Shaping a minibinder against an Acinetobacter phage-like protein

The target is a phage-like protein from Acinetobacter, or possibly one domain of it. Its binding site combines helices, strands and loops into a hydrophobic surface with an acidic edge.

Target sequence: MKNIKDLKRVTKIGAAIRRELVWQQGANEDNLDFLRETSGDPDVQIGDVVDIKAEVYIKKLSFKAARDASKSFHWKINEKDIEASELKSVDADRLQASHLCGTICVDSAGTPFFDNLEAVYDSEPSFINALYKLADEINNFMGKSQKKSSSDMNSSSSSLHVESAEEHLKKPNET

Starting 63-residue binder: MDEQEFKRILRGVLRLLGEGFSEEENERIVRAAAVQFKFMTPEERQRIIRILARLLERLEAAQ

The binder's second helix lies against target A66, F73, L95 and F141, while its third meets target W75, L87, E83 and E86. Below, target residues are labelled as such, and all others are the binder's. Every structure and every change in binding here is computed, not measured. Each design is made from, and compared with, the template, meaning the best design so far.

Problem: F39 sits in helix 2. What does F39P do?

Solution: Predicted affinity falls sharply. The phenylalanine rests against target F63 and A66, whereas the variant has no reliable placement. Proline probably costs both the aromatic contact and helix stability.

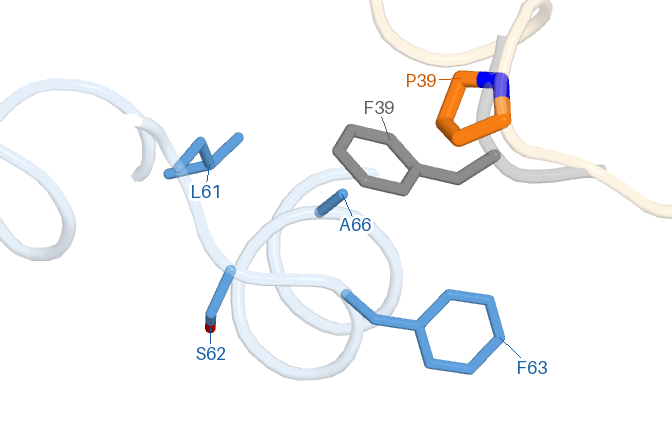
F39P near target L61, F63 and A66, with the old side chain gray, the new one orange and target residues blue. Here and below, any dashes link polar atoms that lie close in one sampled model; the text goes by what most predictions agree on, which may be fewer bonds.

Problem: How do Q36I in helix 2 and R58T in helix 3 fare together?

Solution: The pair is computed to be very unfavorable, leaving the binder's position uncertain. Q36 hydrogen-bonds to the backbone of target A66, and R58 to that of target A84 while pairing with target E86. Losing either polar anchor could be responsible.

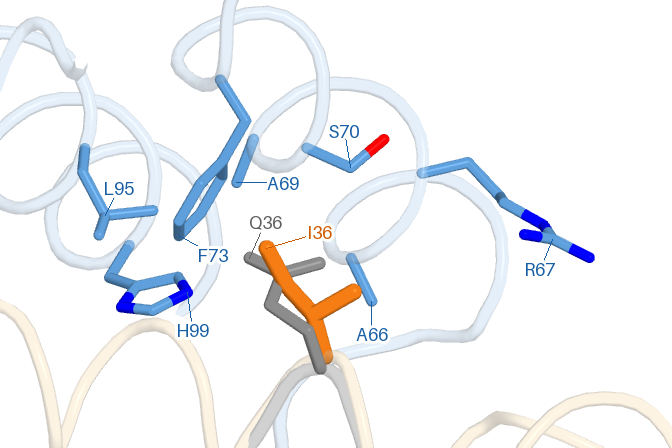
Q36I, overlaid on the template's pose, near target A66, S70 and F73.

Problem: What about F21W in a loop, with R58P?

Solution: Predicted binding is greatly reduced, and no convincing complex forms. Tryptophan may crowd target A92, which F21 touches, while proline removes the R58 salt bridge and may distort helix 3.

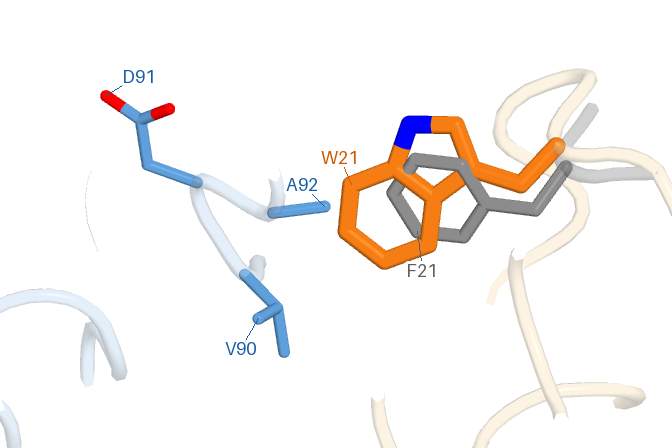
F21W, overlaid on the template's pose, near target V90 and A92.

Problem: What follows from I29S in helix 2?

Solution: A large predicted loss. I29 nestles against target F73, V90 and A92. Small, polar serine probably cannot cover this hydrophobic patch, and the variant finds no clear docking position.

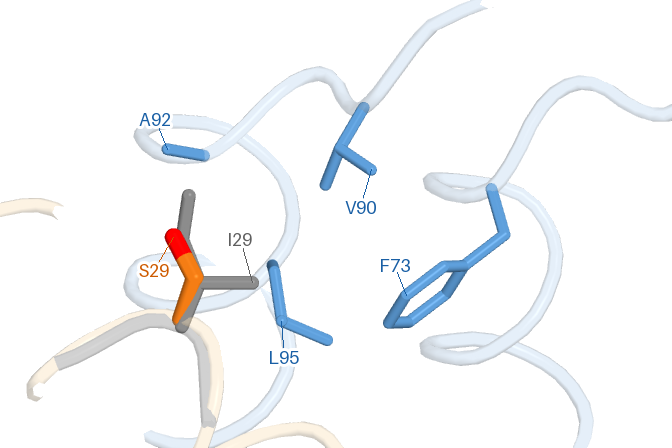
I29S, overlaid on the template's pose, near target F73, V90 and A92.

Problem: And the larger I29F, together with R50K in helix 3?

Solution: Predicted affinity falls steeply, with no dependable pose. The ring may fit poorly where isoleucine sat, or lysine may not reproduce the salt bridge from R50 to target E83.

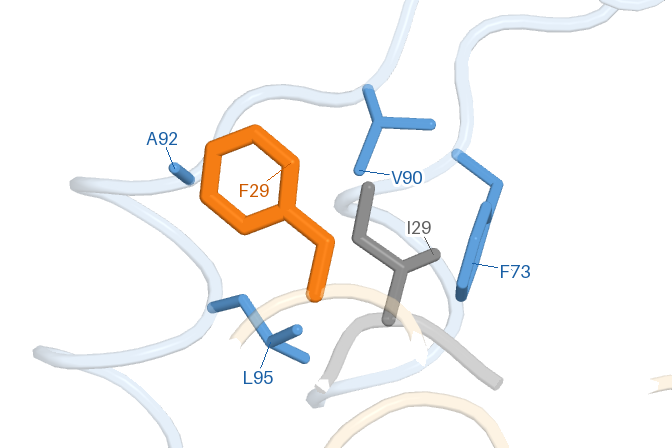
I29F near target F73, V90 and L95.

Problem: How does helix 2 take A32R with F39I?

Solution: They are predicted to impair binding severely, and the complex is unresolved. Arginine brings charge to where A32 meets hydrophobic target L95, and isoleucine removes the ring beside target F63. Either could matter.

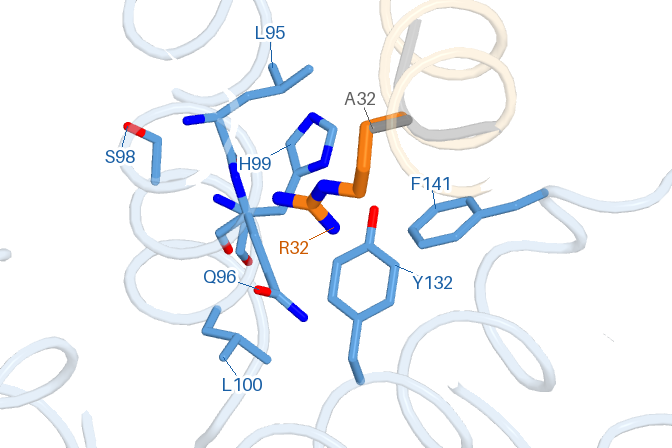
A32R, overlaid on the template's pose, near target L95, H99 and F141.

Problem: What happens when E44D shortens a side chain in helix 3?

Solution: Predicted binding is reduced. E44 has no lasting target contact and the variant cannot be placed reliably, so the contacts offer no explanation.

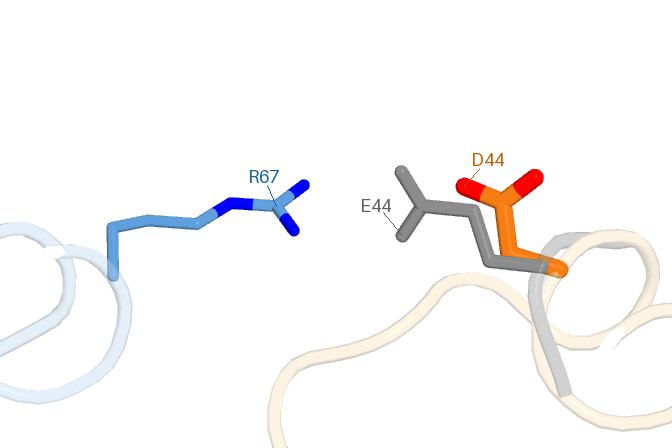
E44D, overlaid on the template's pose, near target R67.

Problem: R54K, in helix 3, keeps a positive charge. What is its effect?

Solution: Predicted affinity falls, and the pose becomes doubtful. R54 leans on target E83 and hydrogen-bonds to its backbone, so arginine's reach and hydrogen-bonding geometry probably matter beyond its charge.

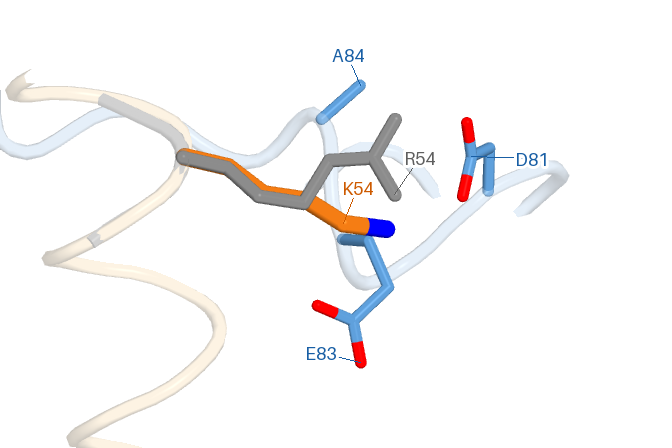
R54K, overlaid on the template's pose, near target D81, E83 and A84.

Problem: What does the loop substitution E19Y bring?

Solution: It is computed to be strongly unfavorable. E19 lies against target S89. Tyrosine may fit badly there, but without a credible pose the cause is unclear.

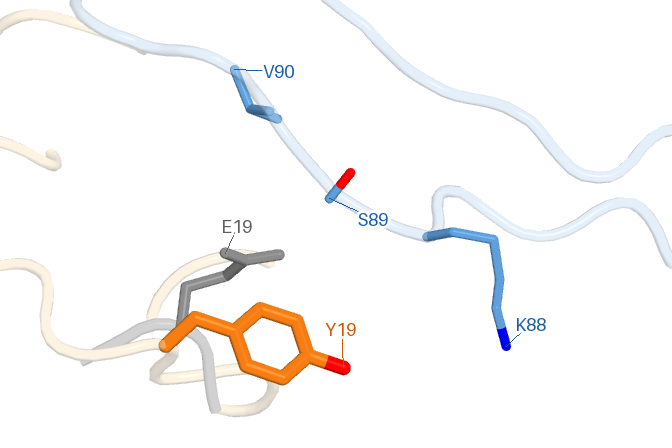
E19Y, overlaid on the template's pose, near target K88, S89 and V90.

Problem: How does L17F in helix 1 combine with R54E?

Solution: The predicted loss is large, with no settled binding mode. Phenylalanine may crowd target L87, which L17 touches, and glutamate may be repelled by target E83.

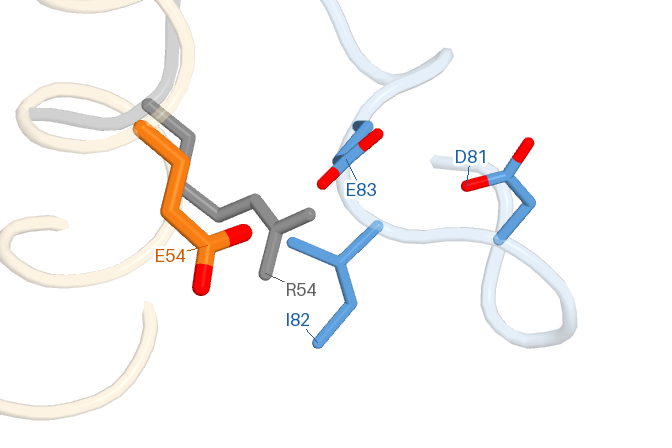
R54E near target D81, I82 and E83.

Problem: What about R54L alone?

Solution: Predicted binding is much reduced, and placement is again uncertain. Leucine's side chain cannot hydrogen-bond to target E83. The milder loss with lysine suggests that positive charge also counts beside this acidic loop.

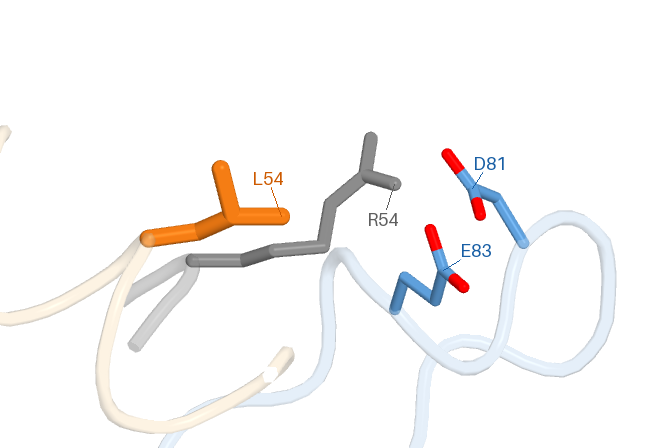
R54L near target D81 and E83.

Problem: What comes of E19P with R28D in helix 2?

Solution: Predicted affinity falls a long way, without a trustworthy pose. R28 only brushes target D93 and Q96, but aspartate could repel the former. Proline may also reshape the binder loop beside target S89.

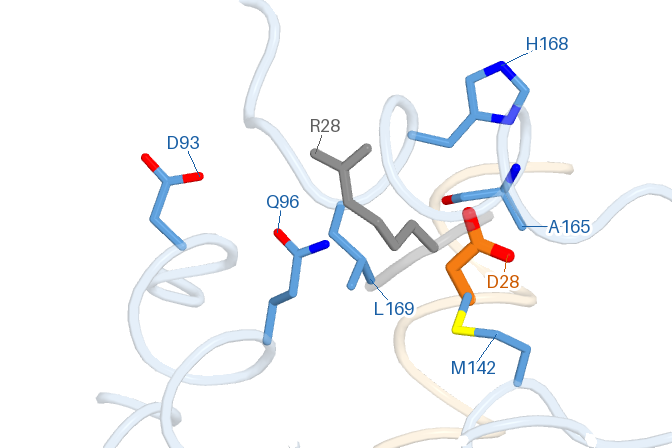
R28D near target D93, Q96 and M142.

Problem: F39Y adds a hydroxyl to the ring. What changes?

Solution: Predicted affinity rises, and this design becomes the template. The contacts do not explain why: F39 touches target F63 and A66, yet Y39 has no consistent partner. The binder shifts, bringing F21 onto target V90 and R31 onto target F141, while E19 and R54 lose their packing against target S89 and E83.

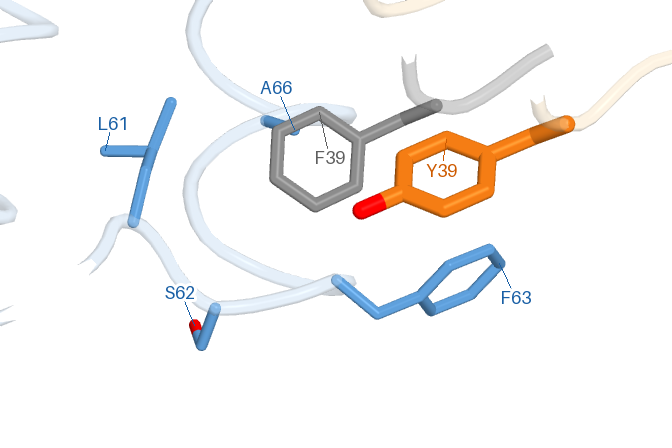
F39Y near target L61, F63 and A66.

Problem: How do A32Y and, in helix 3, L55Q affect this template?

Solution: Together they are predicted to improve binding, and both are carried forward. Where alanine meets only target L95, Y32 also reaches target F73, H99 and F141 in a shifted pose. Q55 keeps leucine's contacts with target E86 and L87 and adds a hydrogen bond to the latter's backbone. Fuller packing, the new bond or both may outweigh the contacts that R28 and R31 lose.

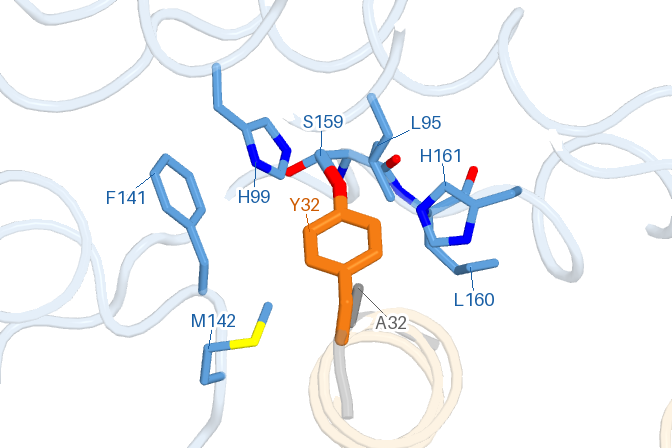
A32Y, with the old binder overlaid on the new pose, near target L95, H99 and F141.

Problem: What does Y32E do alongside R47K in helix 3?

Solution: Predicted binding is reduced. As the binder moves, E32 retains target F73 and L95 but loses target H99 and F141. R47 forms salt bridges with target E83 and E166, whereas K47 merely grazes target I82 and E83. Both substitutions may contribute.

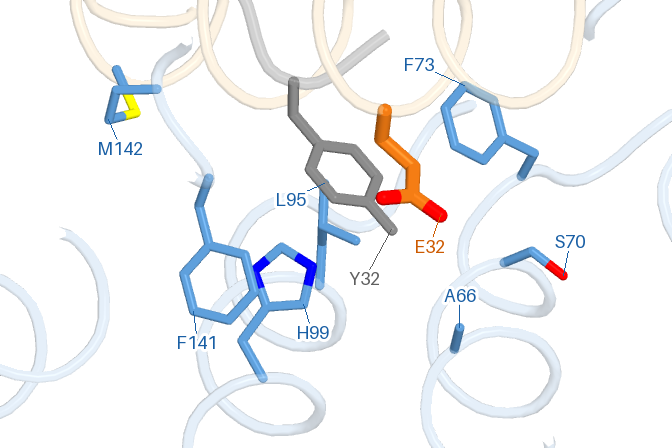
Y32E near target F73, L95, H99 and F141.

Problem: L52I moves a side-chain branch in helix 3. With what result?

Solution: Predicted binding is essentially unchanged, so the template keeps leucine. I52 touches target W75 more lightly than L52 does, perhaps offset by new contacts from R28 to target Q96 and Y132.

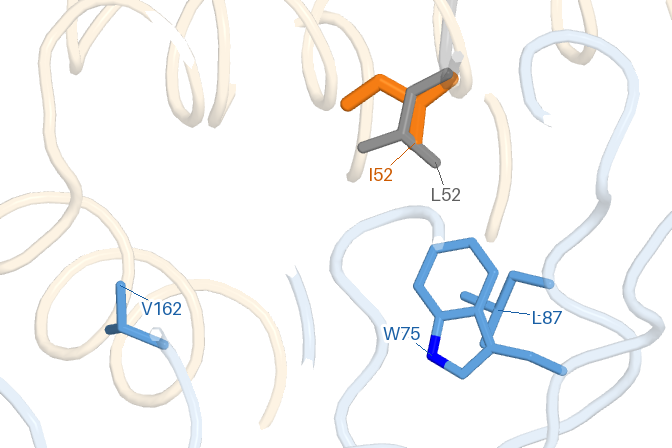
L52I near target W75 and L87.

Problem: How does K38R in helix 2 fare?

Solution: It gives a predicted gain and joins the template. K38 has no stable partner in the preceding template, but R38 hydrogen-bonds to the backbone of target F141 and rests on target M142, plausibly through its longer reach. The pose also adjusts: R28 leaves target M142 for target A92, D93 and Q96, and E25 moves away from the like charge of target D93, although F21 loses target V90.

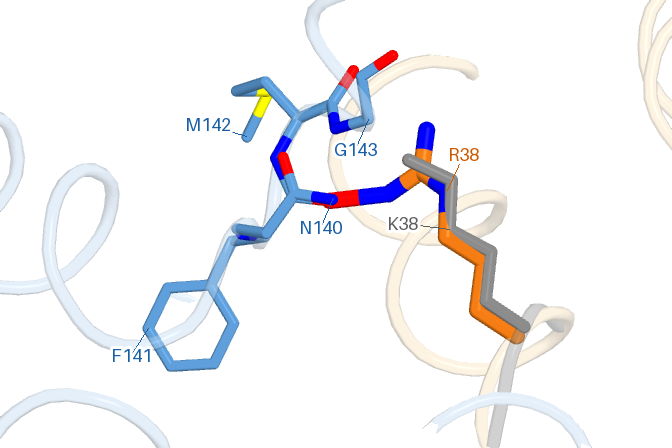
K38R, with the old binder overlaid on the new pose, near target F141 and M142.

Problem: What happens with A33Y in helix 2?

Solution: Predicted affinity falls sharply. A33 sits against target F73, and tyrosine reaches target W75 as well, but the binder shifts and R28 loses its hold on target A92, D93 and Q96. The position appears too tight for a ring.

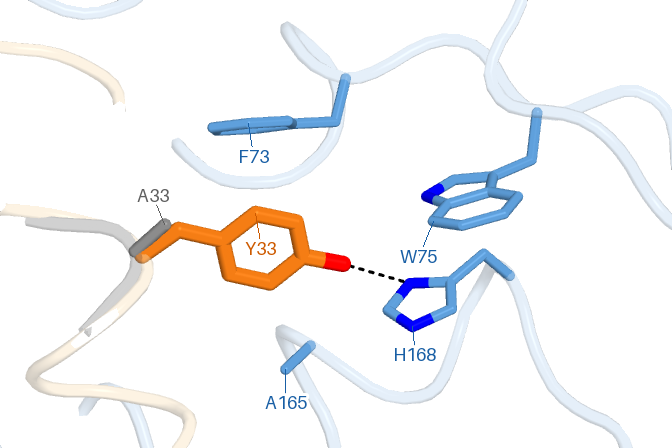
A33Y, with the old binder overlaid on the new pose, near target F73 and W75.

Problem: What about R28L with I51P in helix 3?

Solution: The pair is computed to be highly unfavorable. L28 gives up arginine's salt bridge to target D93 and hydrogen bond to target Q96. P51 keeps isoleucine's contact with target E83 but loses target W75, and may bend the helix. In the altered pose, R58 also loses its bond to target A84.

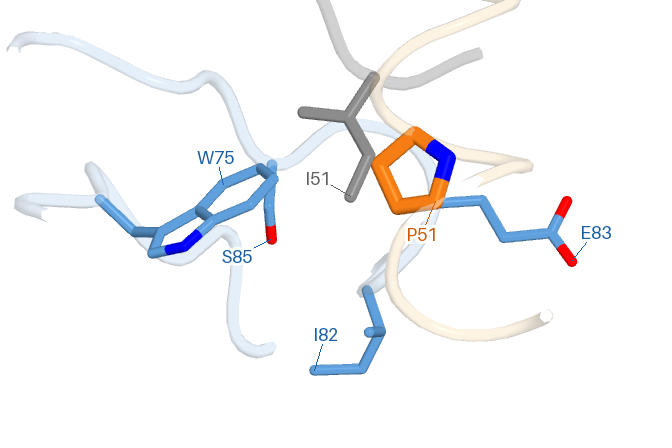
I51P near target W75, I82 and E83.

The best design overall carries A32Y, K38R, F39Y and L55Q, and its predicted binding is greatly improved over the start.

Final sequence: MDEQEFKRILRGVLRLLGEGFSEEENERIVRYAAVQFRYMTPEERQRIIRILARQLERLEAAQ

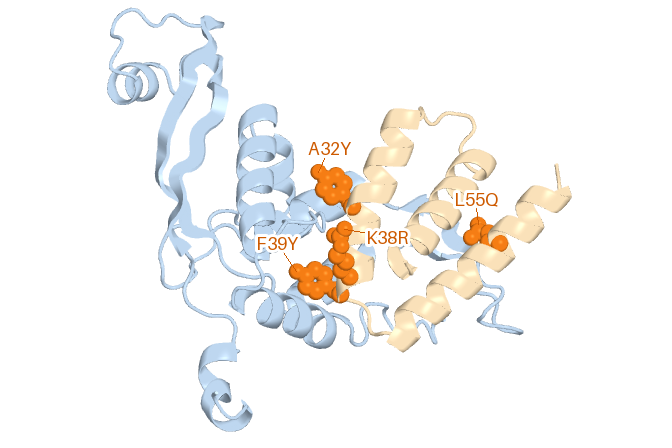
The whole final complex, with the target pale blue, the binder pale orange and side chains that differ from the start as orange spheres.

The predictions favor an interface carried by helices 2 and 3. In the final model, aromatic Y32 covers target L95, Q96, Y132 and M142, and Y39 meets target L61, A66 and F141. Aliphatic I29 rests on target V90, small A33 accommodates target F73, and I48, I51 and L52 gather around target W75.

Around this core, the predictions favor long polar side chains. Q36, R38 and Q55 hydrogen-bond to the target's backbone, while R28, R50, R54 and R58 pair with target D93, E83, D81 and E86, respectively. They disfavor serine at 29, tyrosine at 19 or 33, proline at 39, aspartate at 44 and replacing arginine at 54. Paired substitutions also argue, less directly, against other helical prolines, charge at 32 and acidic residues facing the target's acidic edge.